# Substitutions in a nanobody against a DUF2087 protein

The target was a DUF2087 domain-containing protein from Cyanophyceae.

Target sequence: MIGRDQVKKMLSRLLNGGLLNRLPKKFSDTELLMASAASSFSAKQQYSEQEVNDHLVNWLRGFTDPTGLDHVTVRRCLIDLKFLLRNPSGSSYWTNEAKISSVLALEARSIHPRDVLSEIQREREARKRVARNDHE

Starting nanobody, numbered sequentially along the chain: QVQLVESGGGLVQAGGSLRLSCAASRSTFIFNYMGWYRQAPGKQRELVADISSDGDTDYADSVKGRFTIARDNAKNTAYLQMNSLKPEDTAVYYCNALRLGRLVIDLWGQGTQVTVSS

In silico complex, binder last:
């Protein structure tokens, strides 16, 4: 079970180079990212496939490059890692709360990767301004 | 060093058929998913079909009933049978294979042009 500080540290490392354009190569990083994605769904709701797709497109916005990592890849990964469950026909999807809780502490679920990337970018811009002023 | 080797594209008249193949070379494992995306000029890449290692399939609404995806796990190969082709099926078709093992492997083919003339 991973807490708030560990999630922020992992996401900061993954997003240090900007937009994420693939699944993380280390399984533990991918599993943590998928748990974060799954935790963004409502726990007591059933979703159609289109609703899952729309939710994931929105969740990925602002921190991924869709030419390299898109909502379909994330949905496949969520299903295969058992964070998201579906009936055999694929007509209904729902979250696996037991699986999400096995990976993420409750307090870590509020962390959105887009907010982590935004903070990294703001810190870089602030450092550039300080560096330029120091050469006066 | 696994690579996806794609074949089967080309030019065909509307109403015709094509079969795409995608083989994972030098692989000693089975991919969790294999499938195809397509991208037409000026459009976003979209899922066409995929198939899990257990044989579960998913299709875009626009191709249901016309396209069939299959895989041979022993050959690490997926096949897309495309029947009743329409001009709007014209696109570059990309094979994709995803492995969620000790390492996460997400492979893309170089793409195969499919052109459907009216």
């Amino acid at each position: 079970m991973i807490g708030r500080d560990q999630v922020k540290k992992m996401l900061s490392r993954l997003l240090n180079g900007g937009l994420l354009n693939r699944l993380p190569k280390k399984f533990s990083d991918t599993e943590l990212l998928m748990a974060s994605a799954a935790s963004s769904f409502s726990a007591k709701q059933q979703y159609s496939e289109q609703e899952v797709n729309d939710h994931l497109v929105n969740w990925l916005r602002g921190f991924t490059d869709p030419t390299g990592l898109d909502h379909v890849t994330v949905r496949r990964c969520l299903i295969d890692l058992k964070f998201l469950l579906r009936n055999p026909s694929g007509s209904s999807y729902w979250t696996n709360e037991a699986k999400i809780s096995s990976v993420l502490a409750l307090e870590a679920r509020s962390i959105h990767p887009r907010d982590v990337l935004s903070e990294i970018q703001r810190e870089r811009e602030a450092r550039k301004r300080v560096a330029r002023n120091d050469h006066e | 060093q696994v690579q996806l080797v794609e074949s089967g594209g080309g030019l065909v008249q509307a109403g015709g058929s094509l079969r795409l193949s995608c083989a994972a070379s030098r692989s000693t494992f089975i991919f969790n998913y294999m499938g195809w995306y397509r991208q037409a000029p000026g459009k976003q890449r979209e899922l066409v079909a995929d198939i899990s290692s257990d044989g579960d399939t998913d299709y875009a609404d626009s191709v249901k009933g016309r396209f069939t995806i299959a895989r041979d796990n022993a050959k690490n190969t997926a096949y897309l049978q495309m029947n009743s082709l329409k001009p709007e099926d014209t696109a570059v078709y990309y094979c994709n294979a995803l492995r969620l093992g000790r390492l996460v492997i997400d492979l893309w083919g170089q793409g195969t042009q499919v052109t459907v003339s009216s």

All structures were computer models, and all effects on binding were predicted from them rather than measured.

## The CDRs and the target helix around R76 and D80

Step 1 made D50->V in the binder's CDR2, and the variant was predicted to bind far more loosely than the starting design. D50 had rested against target R76 and formed a salt bridge with it. Valine offers neither charge nor side-chain hydrogen bonds, which probably left that arginine poorly accommodated. No reliable binding pose emerged.

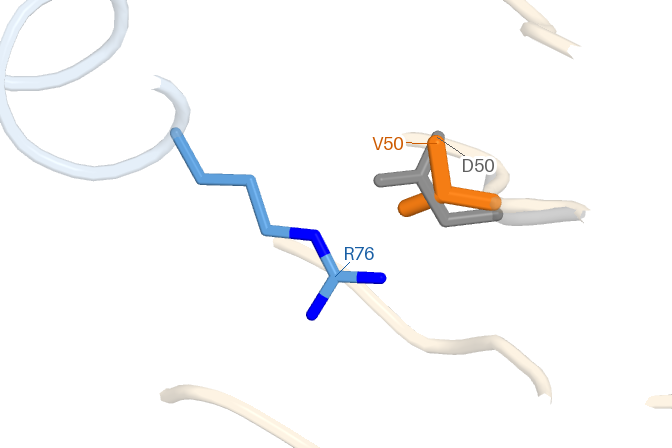
D50->V laid onto the earlier pose beside target R76, with the old side chain gray, the new one orange and the target residue blue. These views use one predicted model apiece and draw its polar contacts as dashes; the text goes by what most predictions agree on, which may be fewer bonds.

Step 2 tried Y33->H/L98->P, and predicted binding was greatly diminished. In CDR1, Y33 had lain against target R76 and D80, while L98 in CDR3 had only grazed target L23. The smaller ring may have covered less surface, or proline may have distorted the loop, but the variant could not be placed with confidence.

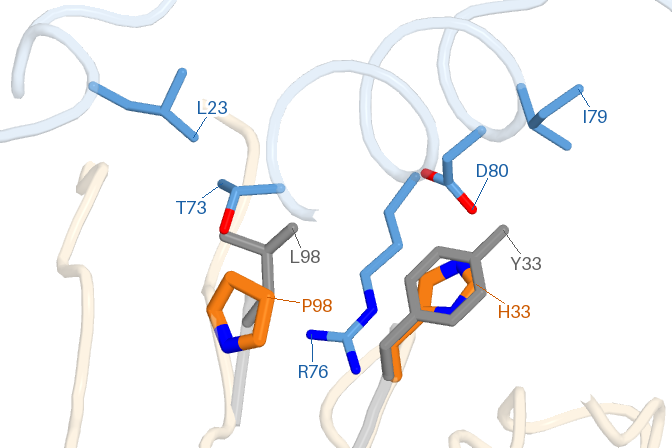
Y33->H/L98->P on the earlier pose, near target L23, R76 and D80.

Step 3 combined D58->W/L98->Q/V104->T, and the prediction was a large loss of affinity. Binder D58 had formed a salt bridge with target R75, and binder V104 had nestled among target L23, K25, F27 and T30. The substitutions removed a charge and made two hydrophobic positions polar. Without a dependable pose, their effects could not be separated.

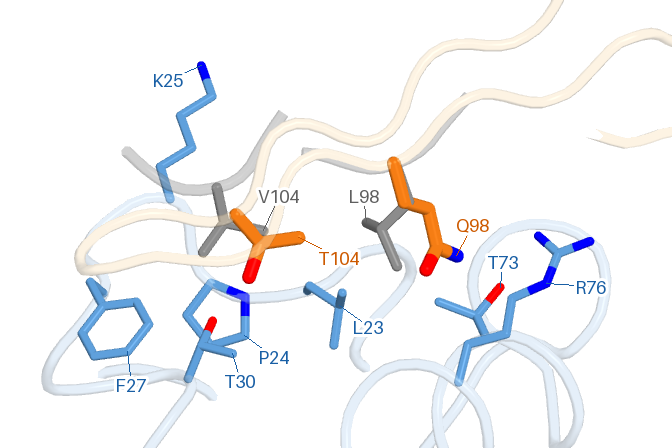
V104->T/L98->Q on the earlier pose, with target L23, K25, F27 and T30.

Step 4, Y33->L/L98->Y/V104->P, gave a binder expected to be far looser, with no settled pose. Binder V104 had shared a backbone hydrogen bond with target K25. Proline lacks an amide hydrogen and restricts the backbone, so it may have disrupted that pairing, although the lost ring at 33 or added bulk at 98 could also have mattered.

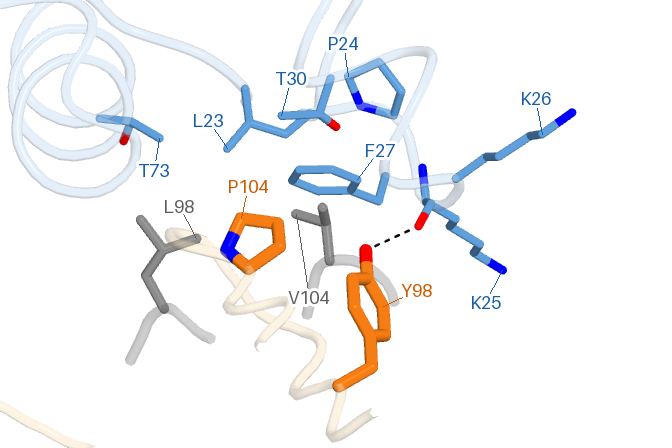
V104->P/L98->Y beside target L23, K25, F27 and T73.

Step 5 introduced D56->S/L100->P, and modelled binding fell sharply. Binder D56 had been only marginally in touch with target R86, whereas binder L100 had sat against target C77, D80 and L81. Losing that packing seemed the likelier cause, though no trustworthy pose was available to support the idea.

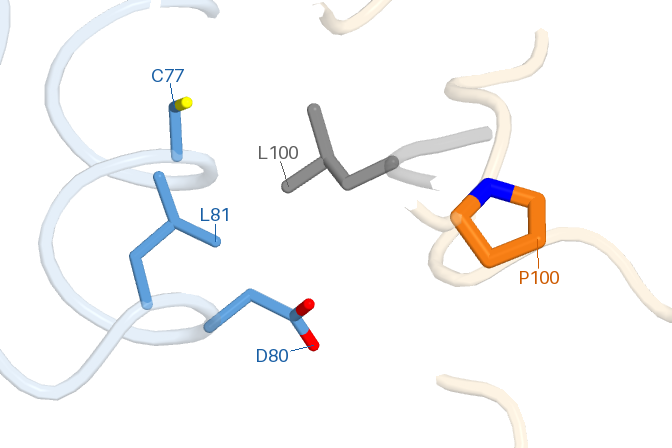
L100->P on the earlier pose, against target C77, D80 and L81.

Step 6 paired L98->F/L100->N, for a large predicted loss of affinity and an uncertain pose. Asparagine is shorter and more polar than leucine, and plausibly suited the surface at target C77 and L81 poorly. The phenylalanine might also have crowded the space near target L23.

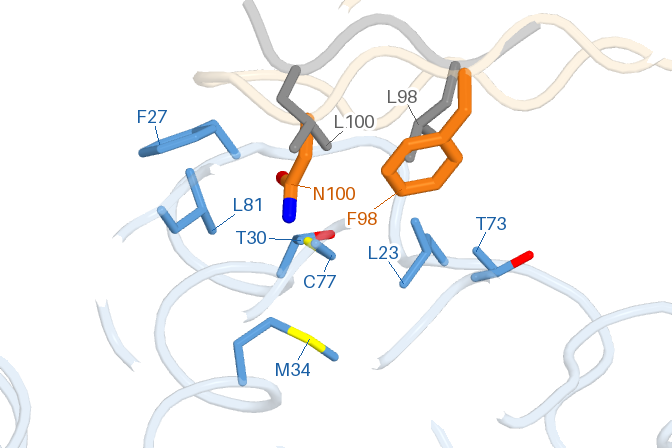
L100->N/L98->F on the earlier pose, among target L23, T73, C77 and L81.

Step 7 made N32->D alone, and the binder was predicted to be far looser. In CDR1, N32 had touched target D80 and hydrogen-bonded to it. Aspartate has nearly the same shape but trades a hydrogen-bond donor for a negative charge, so repulsion was a reasonable inference. No convincing pose was found, and the starting sequence remained the best design so far.

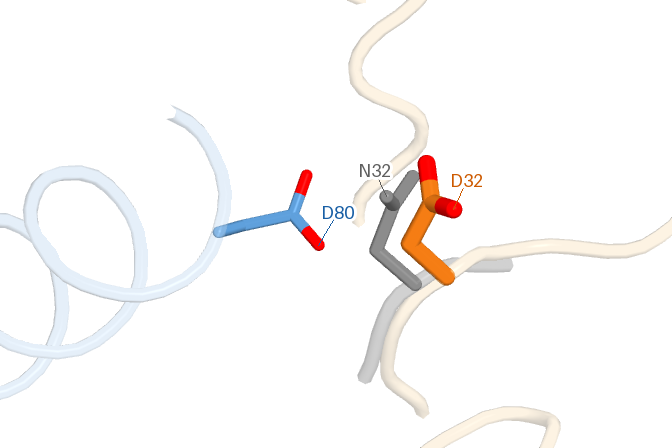
N32->D next to target D80.

## The target loops around L23 and G68, and the arginine patch

Step 8 made D106->H in CDR3, and predicted binding was greatly enhanced. The aspartate had merely brushed target T73, whereas histidine hydrogen-bonded to the backbone of target L23, probably helped by a donor group that aspartate lacks. Elsewhere, binder D58 gained a salt bridge with target R76, and binder W108 settled against target G68. Binder N32 lost its packing against target D80, and binder N96 its hydrogen bond to target R76. The substitution was carried forward.

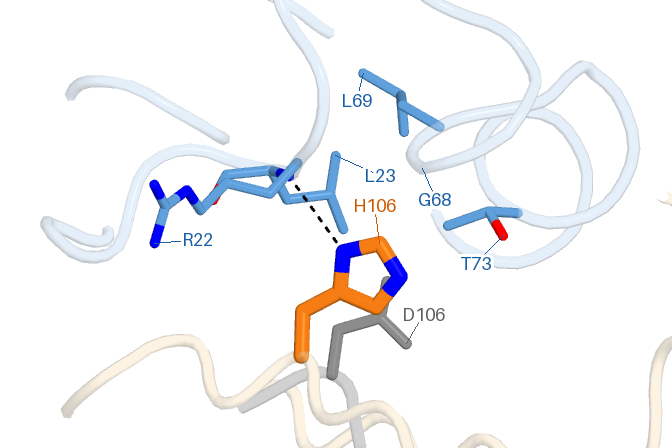
D106->H with target R22, L23, G68, L69 and T73.

Step 9 tried Y33->F/L103->V on this new background, and the prediction was a loss of affinity. F33 still lay against target R76 and D80 but lacked the hydrogen bond that Y33 had by then formed with D80. Binder position 103 scarcely reached target K25 either way. Binder Y37 and H106 gained packing on target V72 and T73, respectively, but the contacts gained in step 8 disappeared, so the cost may have been spread across the interface.

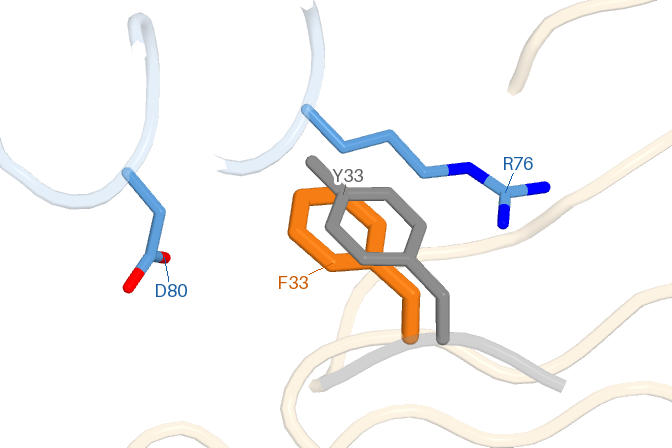
Y33->F against target R76 and D80.

Step 10, Y33->D/D58->Q/L100->W, was computed to bind far more loosely than the best design so far. It put an acid near target D80, neutralized the partner of target R75 and R76, and brought a bulky ring toward target C77. Any of these could have hurt, and the pose was unresolved.

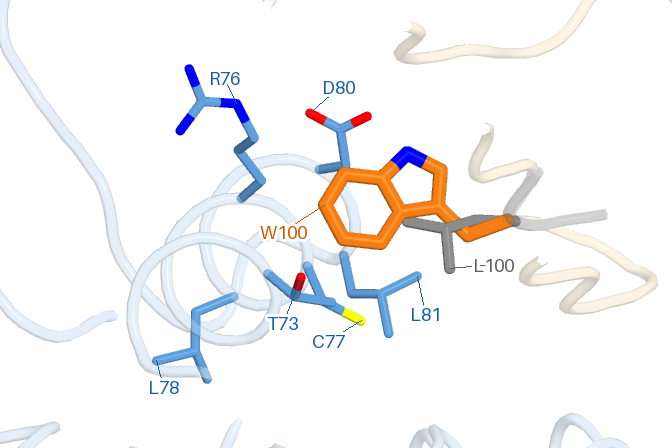
L100->W on the earlier pose, near target C77, D80 and L81.

Step 11 introduced D58->E/I105->E, and predicted binding was enhanced. Binder E58 kept the salt bridges to target R75 and R76, and still lay near the like charge of target E49. Binder I105 had made no steady contact, but E105 formed a salt bridge with target K25. Neighboring H106 also gained packing against target L23 and L69. The new charge pair was an attractive explanation, although neither substitution was tested alone. Both were kept.

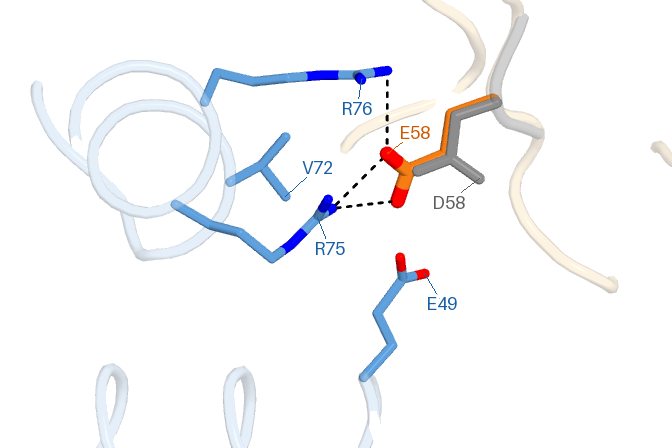
D58->E among target E49, V72, R75 and R76.

Step 12 tested N32->Y/G101->F, with a large predicted drop in affinity. Binder N32 had hydrogen-bonded to target D80, and binder G101 had just skimmed target F27. The aromatic rings may not have fitted, or CDR3 may have needed glycine's flexibility. The modelled complex was too uncertain to tell.

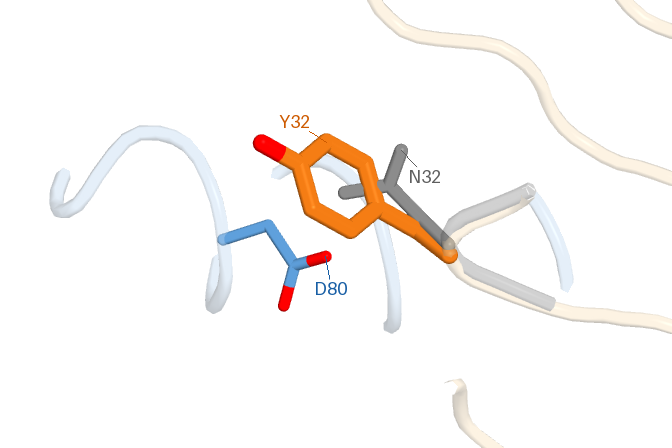
N32->Y on the earlier pose, beside target D80.

Step 13 made E58->R/L107->T, and the binder was expected to be far looser. Binder R58 found a salt bridge with target E49, but gave up those with target R75 and R76 and placed its positive charge near them and target R86. Binder position 107 had no steady contact before or after. The charge reversal was therefore the likelier cause, as a favorable pair can be outweighed by its surroundings.

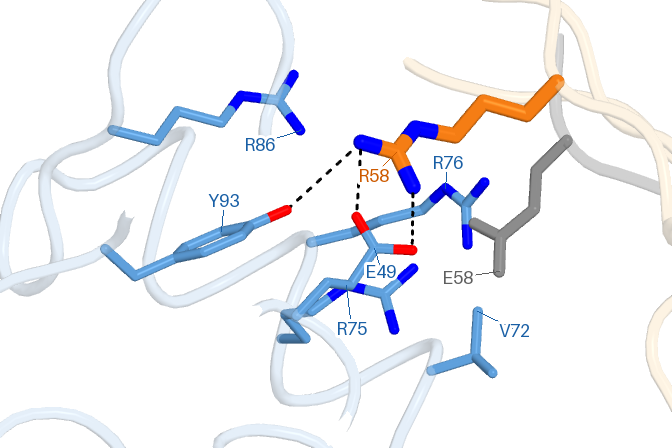
E58->R with target E49, R75, R76 and R86.

Step 14 tried E58->W alone, and computed binding was greatly diminished. Tryptophan hydrogen-bonded to target E49 but could not replace the salt bridges to the arginines. Farther away, binder H106 lost its hold on target R22 and L23 and met target T73. This isolated substitution supported the inference that position 58 needed an acid.

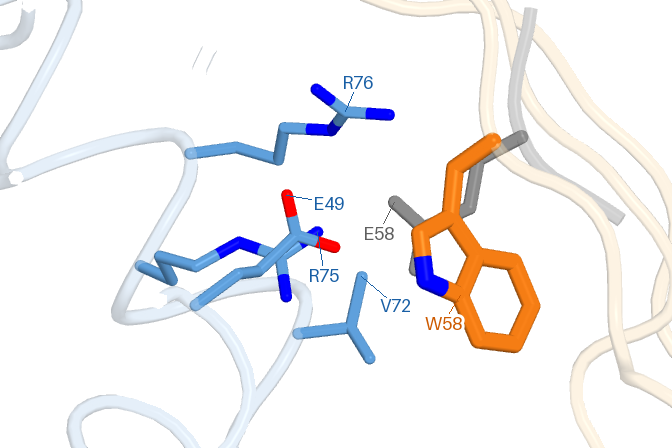
E58->W near target E49, V72, R75 and R76.

Step 15 made H106->L, and the predicted outcome was a loss of affinity. Histidine had packed against target R22, L23 and L69 while hydrogen-bonding to the L23 backbone; leucine leaned on target T73 instead. Binder L98 also lost its packing against target L23, and binder W108 its packing and hydrogen bond with target G68. Hydrophobic bulk apparently could not stand in for a polar ring, so H106 stayed.

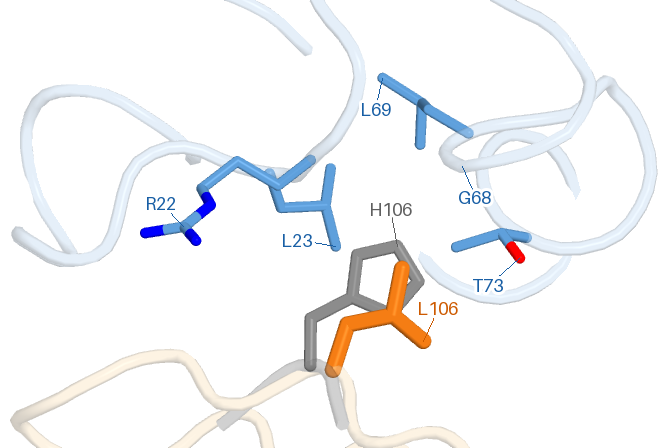
H106->L with target R22, L23, G68, L69 and T73.

## The helix face at target T73, R76 and C77

Step 16 combined Y33->F/D50->N/L98->I, and the binder was predicted to be tighter than the best design so far. Binder F33 lost contact with target D80 and lay across target T73, R76 and C77. Binder N50 replaced the salt bridge to target R76 with a hydrogen bond, and binder I98 reached target T73 as well as L23. The backbones of binder D56 and V104 gained hydrogen bonds to target R76 and R22, respectively, while binder L100 and H106 lost packing against target D80 and L23.

All three substitutions were carried forward, though none could be credited individually. Y33->F had also been part of the weaker prediction in step 9, so its value may have depended on its neighbors. Comparison with D50->V suggested that position 50 could give up its charge if it stayed polar.

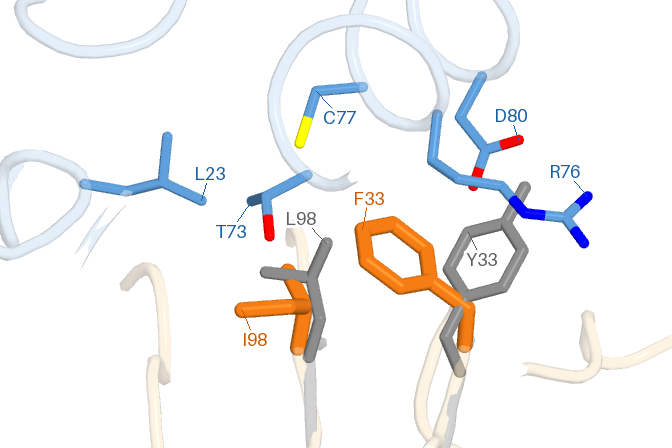
Y33->F/L98->I against target L23, T73, R76, C77 and D80.

Step 17 tried F33->V/S52->D/L100->R, and predicted binding was greatly diminished, with no credible pose. Valine removed the ring that had covered the target helix, and arginine brought a charge where leucine had met target C77 and L81. Binder S52 had made only glancing contact with target R76, and any attraction from an acid there was evidently not enough to rescue the combination.

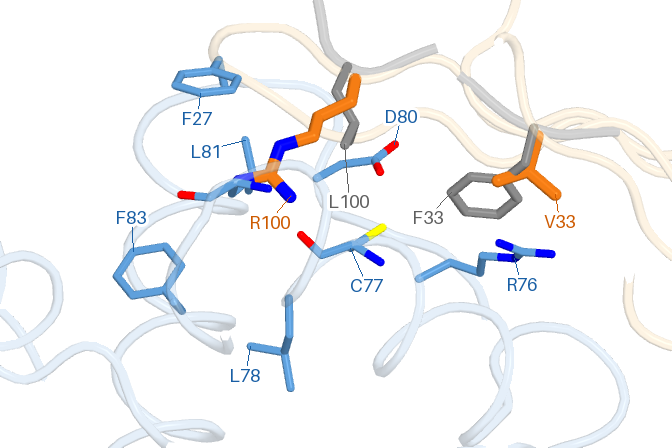
L100->R/F33->V on the earlier pose, near target R76, C77, D80 and L81.

## The interface as a whole

The best design overall came from step 16 and carried Y33->F/D50->N/D58->E/L98->I/I105->E/D106->H. It was predicted to bind far better than the starting nanobody, with a confidently modelled interface.

Final sequence: QVQLVESGGGLVQAGGSLRLSCAASRSTFIFNFMGWYRQAPGKQRELVANISSDGDTEYADSVKGRFTIARDNAKNTAYLQMNSLKPEDTAVYYCNAIRLGRLVEHLWGQGTQVTVSS

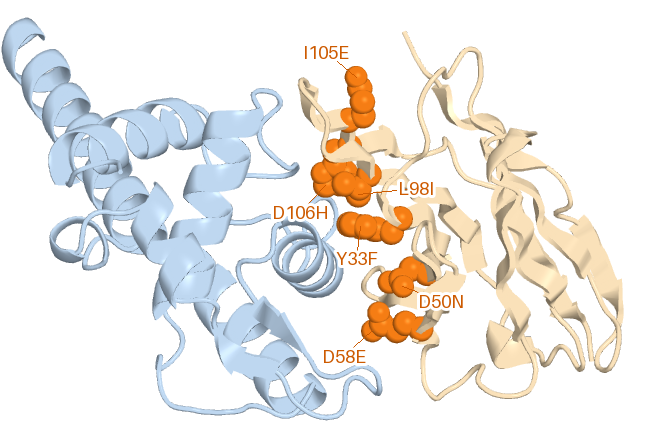
The final complex, with the target pale blue, the binder pale orange and side chains that differ from the start as orange spheres.

At the target's arginines, the predictions favored acidic and polar partners in CDR2. In the final model, binder E58 paired with target R75, binder D56 paired with target R76 and R86, and binder N50 hydrogen-bonded to target R76. Along the same target helix, they favored a small neutral donor at binder 32 facing D80, a tyrosine or phenylalanine ring at binder 33, and leucine at binder 100 against C77 and L81.

Around target L23 and K25, the predictions favored an aliphatic side chain at binder 98, valine with its backbone pairing at 104, and probably an acid at 105. Histidine at 106, which ended up hydrogen-bonded to the backbones of target L23 and G68, was the only gain traced to a single substitution.

The clearest things to avoid in the binder were an acid at 32, valine at 50, tryptophan at 58, and aspartate or leucine at 106. On the less direct evidence of combined substitutions, the predictions also disfavored a positive charge at 58, proline at 98, 100 or 104, and polar or bulky replacements for L100.